# Nanobody loops against a glutathione S-transferase

The target is the C-terminal domain of chicken (Gallus gallus) glutathione S-transferase.

Target sequence: DLKERALIDMYVEGLADLYELIMMNVVQPADKKEEHLANALDKAANRYFPVFEKVLKDHGHDFLVGNKLSRADVHLLETILAVEESKPDALAKFPLLQSFKARTSNIPNIKKFLQPGSQRKPRL

Starting nanobody, numbered sequentially along the chain: QVQLVESGGGLVQPGGSLRLSCAASGFNARFIIMGWFRQDPGKEREFVAALLWNYPITAYADSVKGRFTISRDNAKNTLYLQMNNPKPEDTAVYYCARIDGLATMLDIDSYDYWGQGTQVTVSS

Predicted structure:
């Protein structure tokens, strides 16, 4: 479905921006790391997570697009996990994202991909 | 239990090459940063290079850029430092170090686990 593919692409592009911001904290100088991290966490909590919580709420389905697993869901999960490395309670205000994380993390192929030491394709 | 064991140190001629290895165990964290620091007698340890395990994110000290390459082998759980064109000022004890998480790889105080060190001597 062309509408579904457009939504998936849009969600992936937005999530990639937040993900990169979070991950690049690891190369920040010591005197910039707190400011950089605070900015990234603020965007997660006030810009990105509210949007995806609303998406799940509006359609009531288990996945972001088309009531089935797509790469948008994988990107959202990866981004949530990266945010939680720095702020473990990041999803406290987002109960649908909490349920999404638990559900999606237990899908067998995703569970295997998430294991420590698994190979990942370069993104940067 | 995290253990880091360095090897591969020794005497090397200027302009030659040497590869350091760090055998690691305890890969049970989602995000792992591993790196190399070095220390002259009576001085503070200084950052050499680091990477985020299984991600294409690396950092190098300016003094080693273009000469040293950090890499890893997932199958062997081993971090490497390829030291090309070493100079007498590269003489030091080299330490393998690790962070579990997404802290900045440039900040020595973020590293929780350290190896015993391996001596590299570049003849003058």
């Amino acid at each position: 479905d062309l509408k579904e593919r457009a939504l998936i692409d849009m969600y992936v592009e937005g999530l990639a921006d937040l993900y990169e911001l979070i991950m690049m904290n690891v190369v920040q100088p010591a005197d910039k790391k707190e400011e950089h991290l605070a900015n990234a966490l603020d965007k997660a909590a006030n810009r990105y997570f509210p949007v995806f919580e609303k998406v799940l709420k509006d359609h009531g389905h288990d996945f972001l697009v088309g009531n089935k697993l797509s790469r948008a869901d994988v990107h959202l999960l990866e981004t949530i996990l990266a945010v939680e490395e720095s702020k473990p309670d990041a999803l406290a205000k987002f109960p649908l994202l909490q349920s999404f994380k638990a559900r999606t993390s237990n899908i067998p192929n995703i569970k295997k991909f998430l294991q420590p030491g698994s190979q990942r394709k370069p993104r940067l | 239990q995290v253990q880091l064991v360095e090897s591969g140190g020794g005497l090397v001629q200027p302009g030659g090459s040497l590869r350091l290895s760090c055998a690691a165990s305890g890969f049970n964290a989602r995000f792992i940063i591993m790196g190399w620091f070095r220390q002259d007698p009576g001085k503070e340890r200084e950052f050499v290079a680091a990477l985020l395990w299984n991600y294409p994110i690396t950092a190098y000290a300016d003094s080693v850029k273009g000469r040293f390459t950090i890499s890893r082998d997932n199958a062997k759980n081993t971090l490497y430092l390829q030291m090309n064109n070493p100079k007498p000022e590269d003489t030091a004890v080299y330490y393998c170090a690790r962070i579990d998480g997404l802290a900045t790889m440039l900040d020595i105080d973020s590293y929780d686990y350290w190896g015993q060190g391996t001596q590299v001597t570049v003849s003058s």

Every structure and every effect on binding here is a computed prediction, and none has been measured.

## CDR3 and the hydrophobic contacts

Problem: Judge the Ile99Leu mutant: does predicted binding to the target drop?

Solution: No, it climbs, and Leu99 joins the running best. This CDR3 position makes no lasting target contact with either side chain, so the effect is probably indirect, perhaps through the shape of the loop. Binder Leu102 gains a backbone hydrogen bond to target Asn25, and binder Asp107 settles against target Lys33. Binder Ile57 and Met105 lose contact with target Met23 and Val27, respectively.

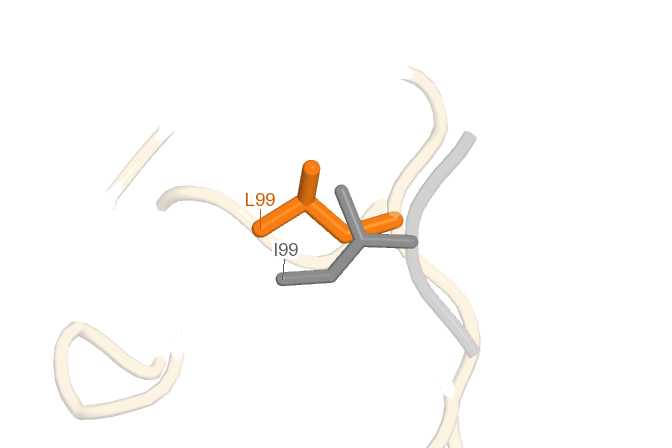
Ile99Leu, with the old side chain gray and the new one orange; target residues, blue in these close-ups, are too distant to appear. The close-ups each come from a single predicted structure, whose polar contacts are dashed; the description keeps to bonds found in a majority of the models.

Problem: Do Phe31Ile, Tyr55Ile and Leu102Tyr together leave predicted binding intact?

Solution: No, they impair it severely, and the mutant has no reliable modelled placement. In the running best, binder Phe31 (CDR1), Tyr55 (CDR2) and Leu102 (CDR3) all touch target Met23, while Phe31 and Leu102 also cover target Ala82 and Glu85. Reshaping all three plausibly dismantles a shared hydrophobic patch.

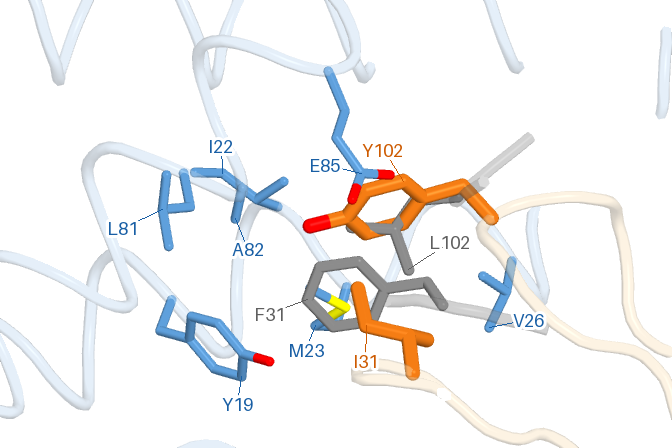
Leu102Tyr and Phe31Ile near target Met23, Val26, Ala82 and Glu85.

Problem: Would ordering Phe27Leu, Phe31Tyr and Ile33Phe together give me a better predicted binder than I have now?

Solution: No, a far worse one, with no dependable pose. In the running best's CDR1, Phe27 only grazes target Pro116, Phe31 lies on target Met23, Ala82 and Glu85, and Ile33 meets target Val26. An added hydroxyl at 31 or a ring at 33 could crowd these contacts, but no change is isolated.

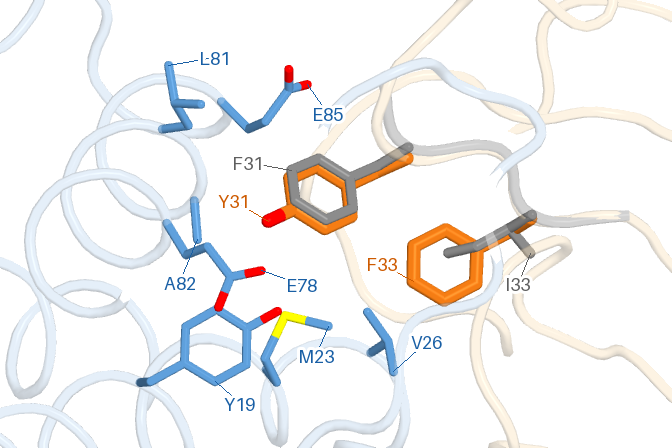
Phe31Tyr and Ile33Phe, laid onto the earlier design's pose, near target Met23, Val26, Ala82 and Glu85.

## CDR1 beside target Leu81 and Arg120

Problem: Is Arg30His expected to increase the binder's affinity for the target?

Solution: No; a decrease is expected. Binder Arg30 rests on target Leu81 and hydrogen-bonds through its backbone to target Arg120. His30 keeps Leu81, adds target Leu114, and hydrogen-bonds to target Glu78, Arg120 and the Leu114 backbone. The local contacts look richer and do not explain the decline. The cost may lie elsewhere, as binder Ile57 leaves target Val26 and binder Leu102 loses its bond to target Asn25.

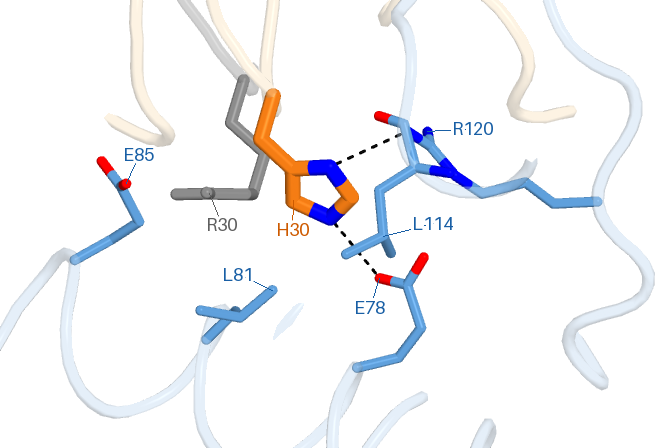
Arg30His among target Glu78, Leu81, Leu114 and Arg120.

Problem: Judge the mutant with Phe27Asp, Arg30Val and Leu106Tyr: does predicted binding drop?

Solution: Yes, it drops steeply, and no convincing complex emerges. Binder Phe27 and Leu106 have only glancing target contacts beforehand. Aspartate at 27 puts a charge where a ring may support CDR1, and valine at 30 may be too short to reach target Leu81. The three effects cannot be separated.

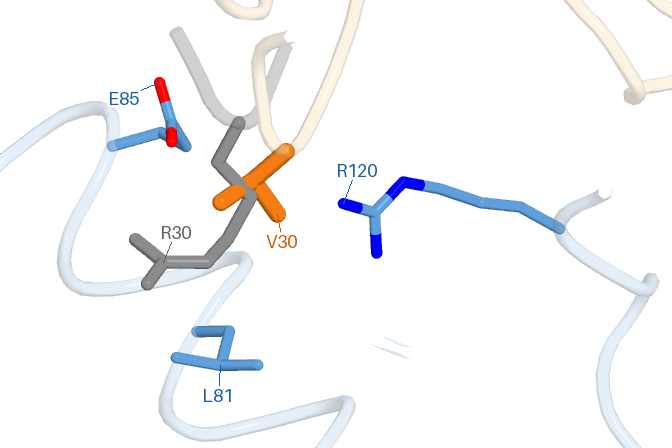
Arg30Val near target Leu81, Glu85 and Arg120.

Problem: Do Arg30Tyr, Asn54Thr and Tyr55Leu together leave predicted binding intact?

Solution: No, they greatly impair it. Binder Tyr30 touches target Leu81 and Leu114 and hydrogen-bonds to target Arg120. In CDR2, Thr54 leans on Arg120 but lacks Asn54's bond to the target Gly117 backbone. Leu55 meets target Tyr19 and Met23 but has no hydroxyl to bond with Arg120. Binder Leu102 also leaves target Ala82, so the new contacts may come at the expense of the central fit.

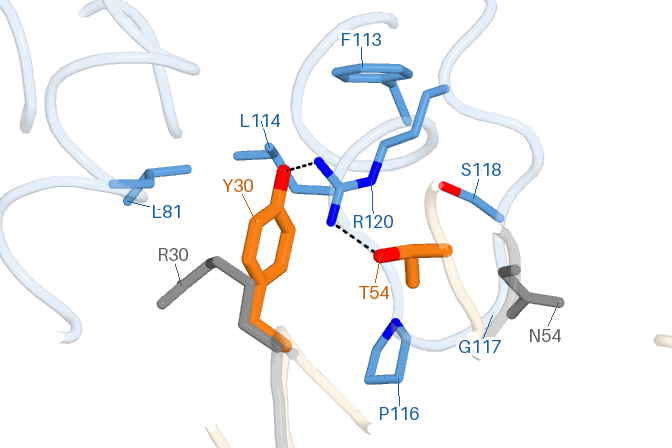
Arg30Tyr and Asn54Thr near target Leu81, Leu114, Gly117 and Arg120.

## CDR3 along target Val26 and Lys33

Problem: Would ordering Phe31Val, Asp107Leu and Ser110Thr together give me a better predicted binder?

Solution: No, a worse one, docked in a different way. Binder Val31 now sits by target Glu13, Gly14 and Asp17, away from the patch Phe31 covers. Uncharged Leu107 cannot keep Asp107's salt bridge to target Lys33, and binder Thr110 makes a backbone hydrogen bond to target Arg47. Losing both a ring and a charge pair may release the original pose.

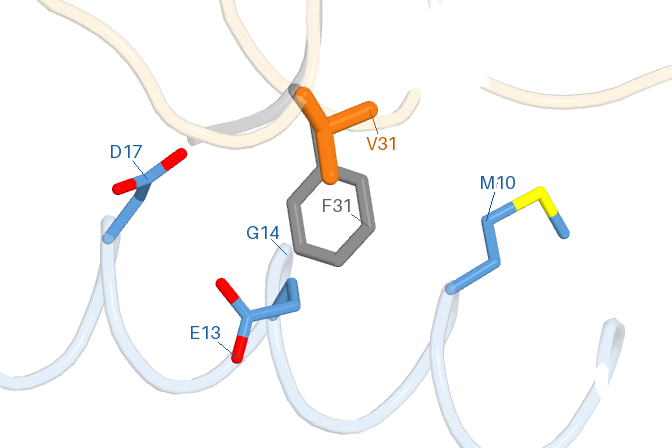
Phe31Val, with the old binder laid onto the new pose, near target Met10, Glu13, Gly14 and Asp17.

Problem: Is Thr104His expected to increase affinity?

Solution: No; a decrease is expected. Binder Thr104 hydrogen-bonds to the backbone of target Val26 and Gln28 and touches target Lys33. His104 lies against Val26, Val27 and Lys33 on the target, but keeps only the Gln28 bond. Binder Leu102 also loses its bond to target Asn25. A ring may be too bulky this close to the target backbone.

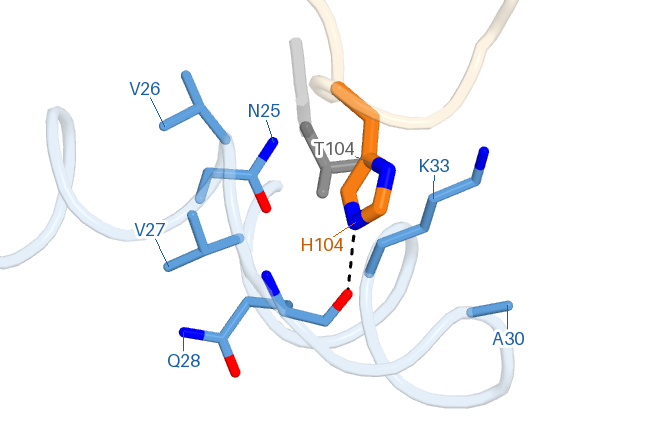
Thr104His beside target Val26, Val27, Gln28 and Lys33.

Problem: Judge the mutant with Asn54Gly, Leu102Arg and Leu106Tyr: does predicted binding drop?

Solution: Yes, it drops sharply, and the pose shifts. Binder Gly54 loses the bond to target Gly117, while binder Tyr106 reaches target Val27. Binder Arg102 keeps target Met23 and Val26 and forms a salt bridge with target Glu85, but both it and binder Phe31 leave target Ala82. The charge pair may be a poor trade for a close hydrophobic fit, though it is not tested alone.

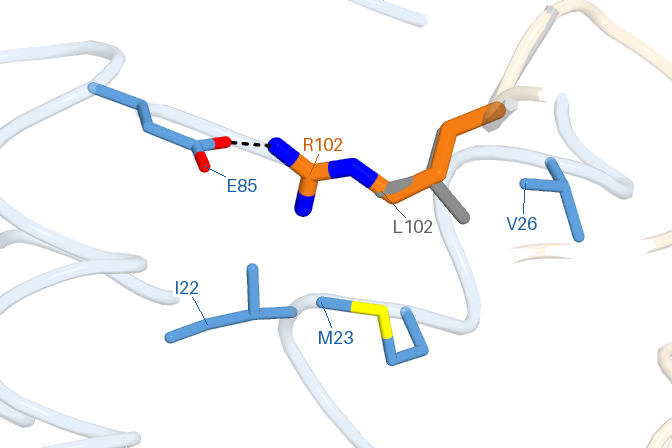
Leu102Arg, with the old binder laid onto the new pose, near target Ile22, Met23, Val26 and Glu85.

Problem: Does Leu102His leave predicted binding intact?

Solution: No, this single change impairs it badly. Binder Leu102 fits among target Met23, Val26, Ala82 and Glu85. Of these, His102 keeps only Glu85, adding hydrogen bonds to target Ser86 and, through its backbone, target Lys33. The likely lesson is that polar bonds cannot replace leucine's fit in this largely nonpolar site.

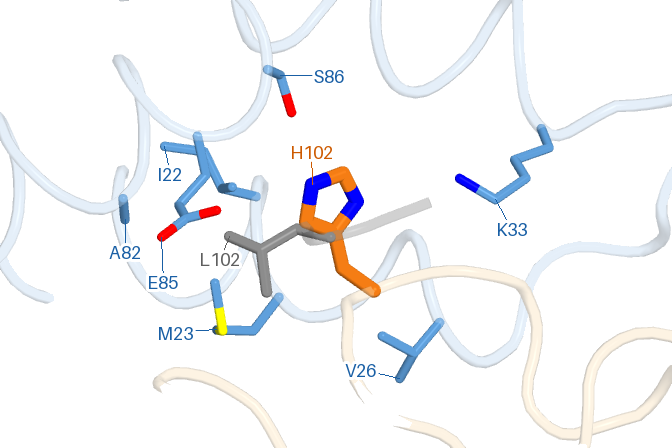
Leu102His near target Met23, Val26, Lys33, Ala82, Glu85 and Ser86.

Problem: Would ordering Arg30Tyr, Leu102Phe and Thr104Trp together give me a better predicted binder?

Solution: No, a much worse one, in a shifted pose. Binder Tyr30 trades target Leu81 for Leu114. Binder Phe102 gains target Ile22 but loses Ala82, and binder Trp104 spreads over target Val27, Gln28 and Pro29 without threonine's hydrogen bonds. The larger rings may keep the loops from seating as before.

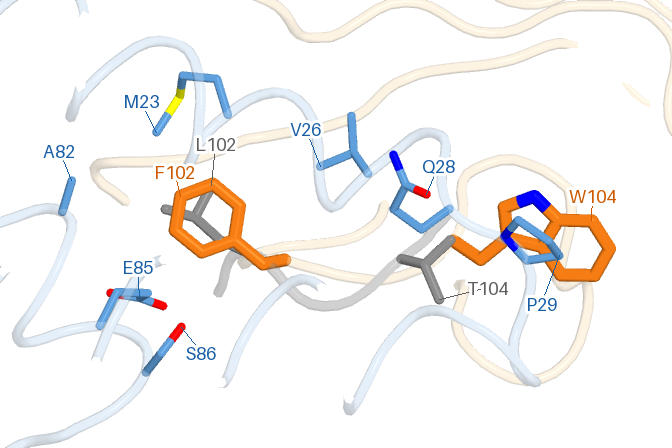
Leu102Phe and Thr104Trp near target Met23, Val26, Gln28, Pro29 and Glu85.

## The loops between target Val27 and Glu78

Problem: Are Arg30His, Met105Ile and Leu106Tyr together expected to increase affinity?

Solution: Yes, an increase is expected, and all three enter the running best. In a shifted pose, binder His30 hydrogen-bonds to target Glu78 and Arg120 and nestles against target Leu81 and Leu114. Binder Phe31 gains Glu78 and Leu81 too.

In CDR3, Ile105 keeps the backbone-to-backbone bond with target Val26 and adds contact with target Val27. Tyr106 touches Val27 and bonds to its backbone, where leucine only brushed past. His30 alone is unfavorable and Tyr106 appears in poorer mutants, so the gain may depend on Ile105 or on the combination.

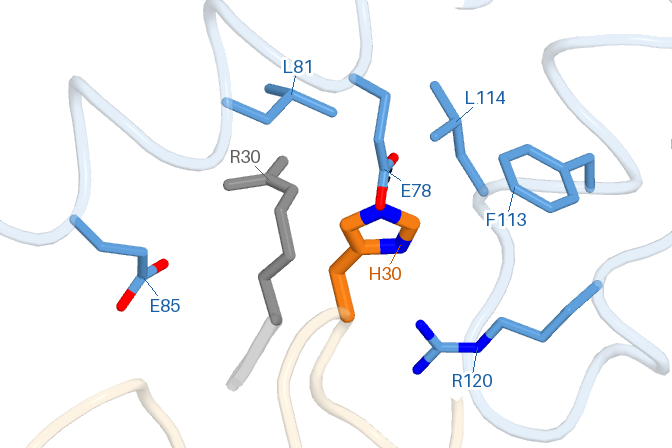
Arg30His among target Glu78, Leu81, Phe113, Leu114 and Arg120.

Problem: Judge the mutant with Asn54Tyr, Tyr55Gly and Thr104Ala: does predicted binding drop?

Solution: Yes, it drops heavily. Binder Tyr54 gains target Pro116 and Gly117, but Gly55 has no side chain to cover target Tyr19 and Met23. Binder Ala104 keeps target Lys33 while losing the bond to the target Val26 backbone. Removing the ring at 55 is a plausible cause, though it is not isolated.

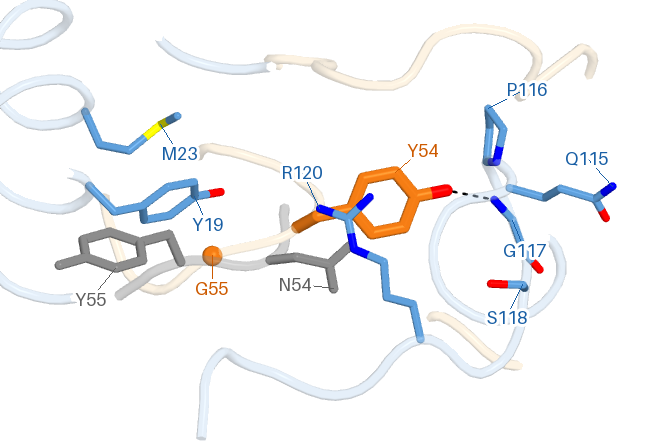
Asn54Tyr and Tyr55Gly near target Tyr19, Met23, Pro116, Gly117 and Arg120.

Problem: Do His30Arg, Thr104Ser and Tyr106Leu together leave predicted binding intact?

Solution: No, they impair it severely, leaving no trustworthy pose. The mutant removes binder His30, which bonds to target Glu78 and Arg120, and binder Tyr106, which holds target Val27. It also trims binder Thr104 beside target Lys33. Ile105 remains, so it evidently cannot secure the gain in this setting.

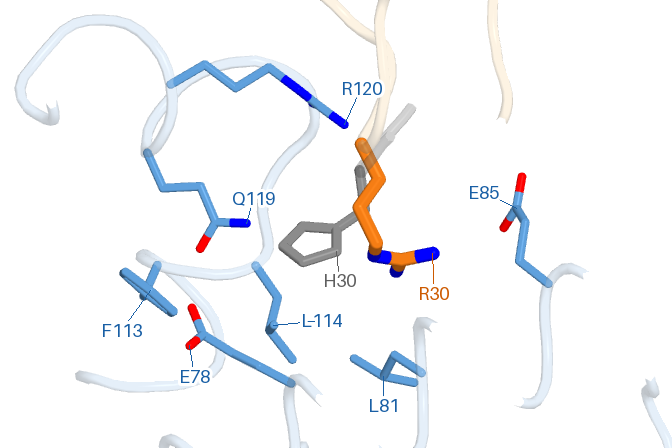
His30Arg near target Glu78, Leu81, Leu114 and Arg120.

Problem: Would ordering Ala103Glu, Thr104Ser and Asp112Ala together give me a better predicted binder?

Solution: Yes, a better one, and it becomes the running best. Binder Glu103, like the alanine before it, only skims target Val26 and Lys33. Binder Ser104 stays against Lys33 but loses the bond to the Val26 backbone, and binder position 112 makes no lasting contact either way. These contacts do not explain the gain. A negative charge near Lys33 might help, but no salt bridge from Glu103 is modelled.

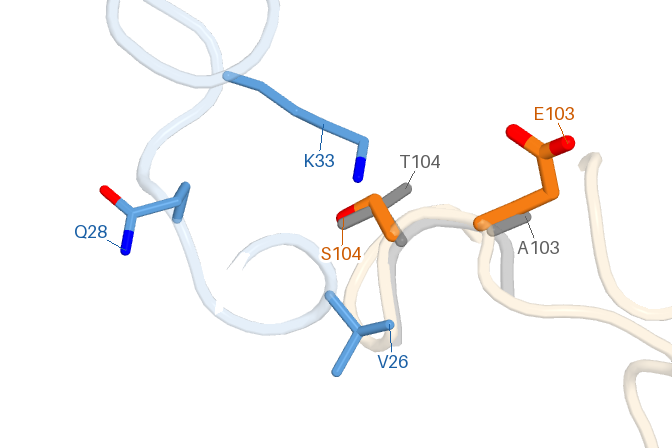
Thr104Ser and Ala103Glu beside target Val26, Gln28 and Lys33.

Problem: Are Phe31Leu, Leu102Phe and Tyr106Asp together expected to increase affinity?

Solution: No; a large decrease is expected. Binder Leu31 touches only target Met23, abandoning target Glu78, Leu81, Ala82 and Glu85. Binder Phe102 gains target Ile22 but loses Val26 and Ala82, while binder Asp106 lets go of target Val27. Binder His30 also loses its bond to target Glu78. Swapping the ring and the leucine keeps both hydrophobic, suggesting that shape matters too.

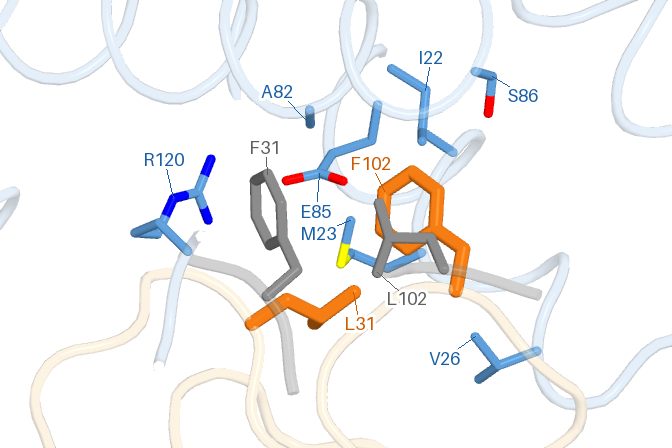
Leu102Phe and Phe31Leu near target Ile22, Met23, Val26, Ala82 and Glu85.

## What this target wants

The best design overall carries Arg30His, Ile99Leu, Ala103Glu, Thr104Ser, Met105Ile, Leu106Tyr and Asp112Ala. It has a confidently modelled interface and is predicted to bind far better than the starting nanobody.

Final sequence: QVQLVESGGGLVQPGGSLRLSCAASGFNAHFIIMGWFRQDPGKEREFVAALLWNYPITAYADSVKGRFTISRDNAKNTLYLQMNNPKPEDTAVYYCARLDGLESIYDIDSYAYWGQGTQVTVSS

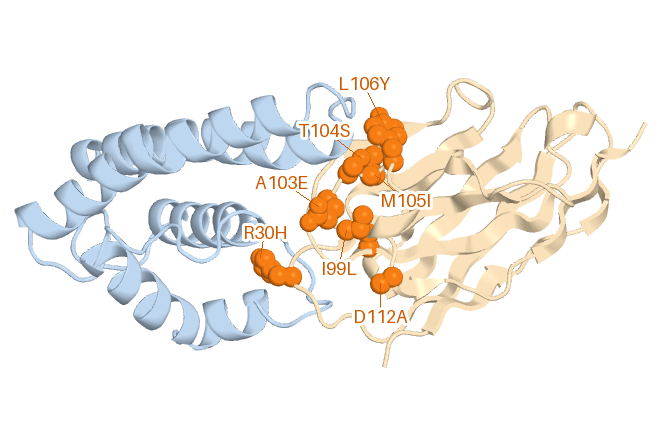
The whole final complex, with the target pale blue, the binder pale orange and side chains that differ from the start as orange spheres.

The predictions favor a closely fitted hydrophobic center. Binder Leu102 sits among target Met23, Val26, Ala82 and Glu85, binder Phe31 covers target Glu78, Leu81, Ala82 and Glu85, and binder Tyr55 lies on target Tyr19 and Met23. Every mutant replacing one of these fares worse, although only Leu102His is tested alone. Binder Ile33, Leu52 and Ile57 add aliphatic contacts around target Met23 and Val26.

At the edges, the predictions favor binder His30 bonding to target Glu78, when accompanied by hydrophobic Ile105 and aromatic Tyr106 against target Val27. Binder position 105 also keeps its backbone bond to target Val26. They favor a small hydroxyl side chain at binder 104, beside target Lys33, and leucine over isoleucine at binder 99.

They disfavor polar or bulkier residues at binder 102, rings at 104, and loss of the rings at 31 and 55. A new hydrogen bond or salt bridge is unlikely to be worth loosening the hydrophobic center.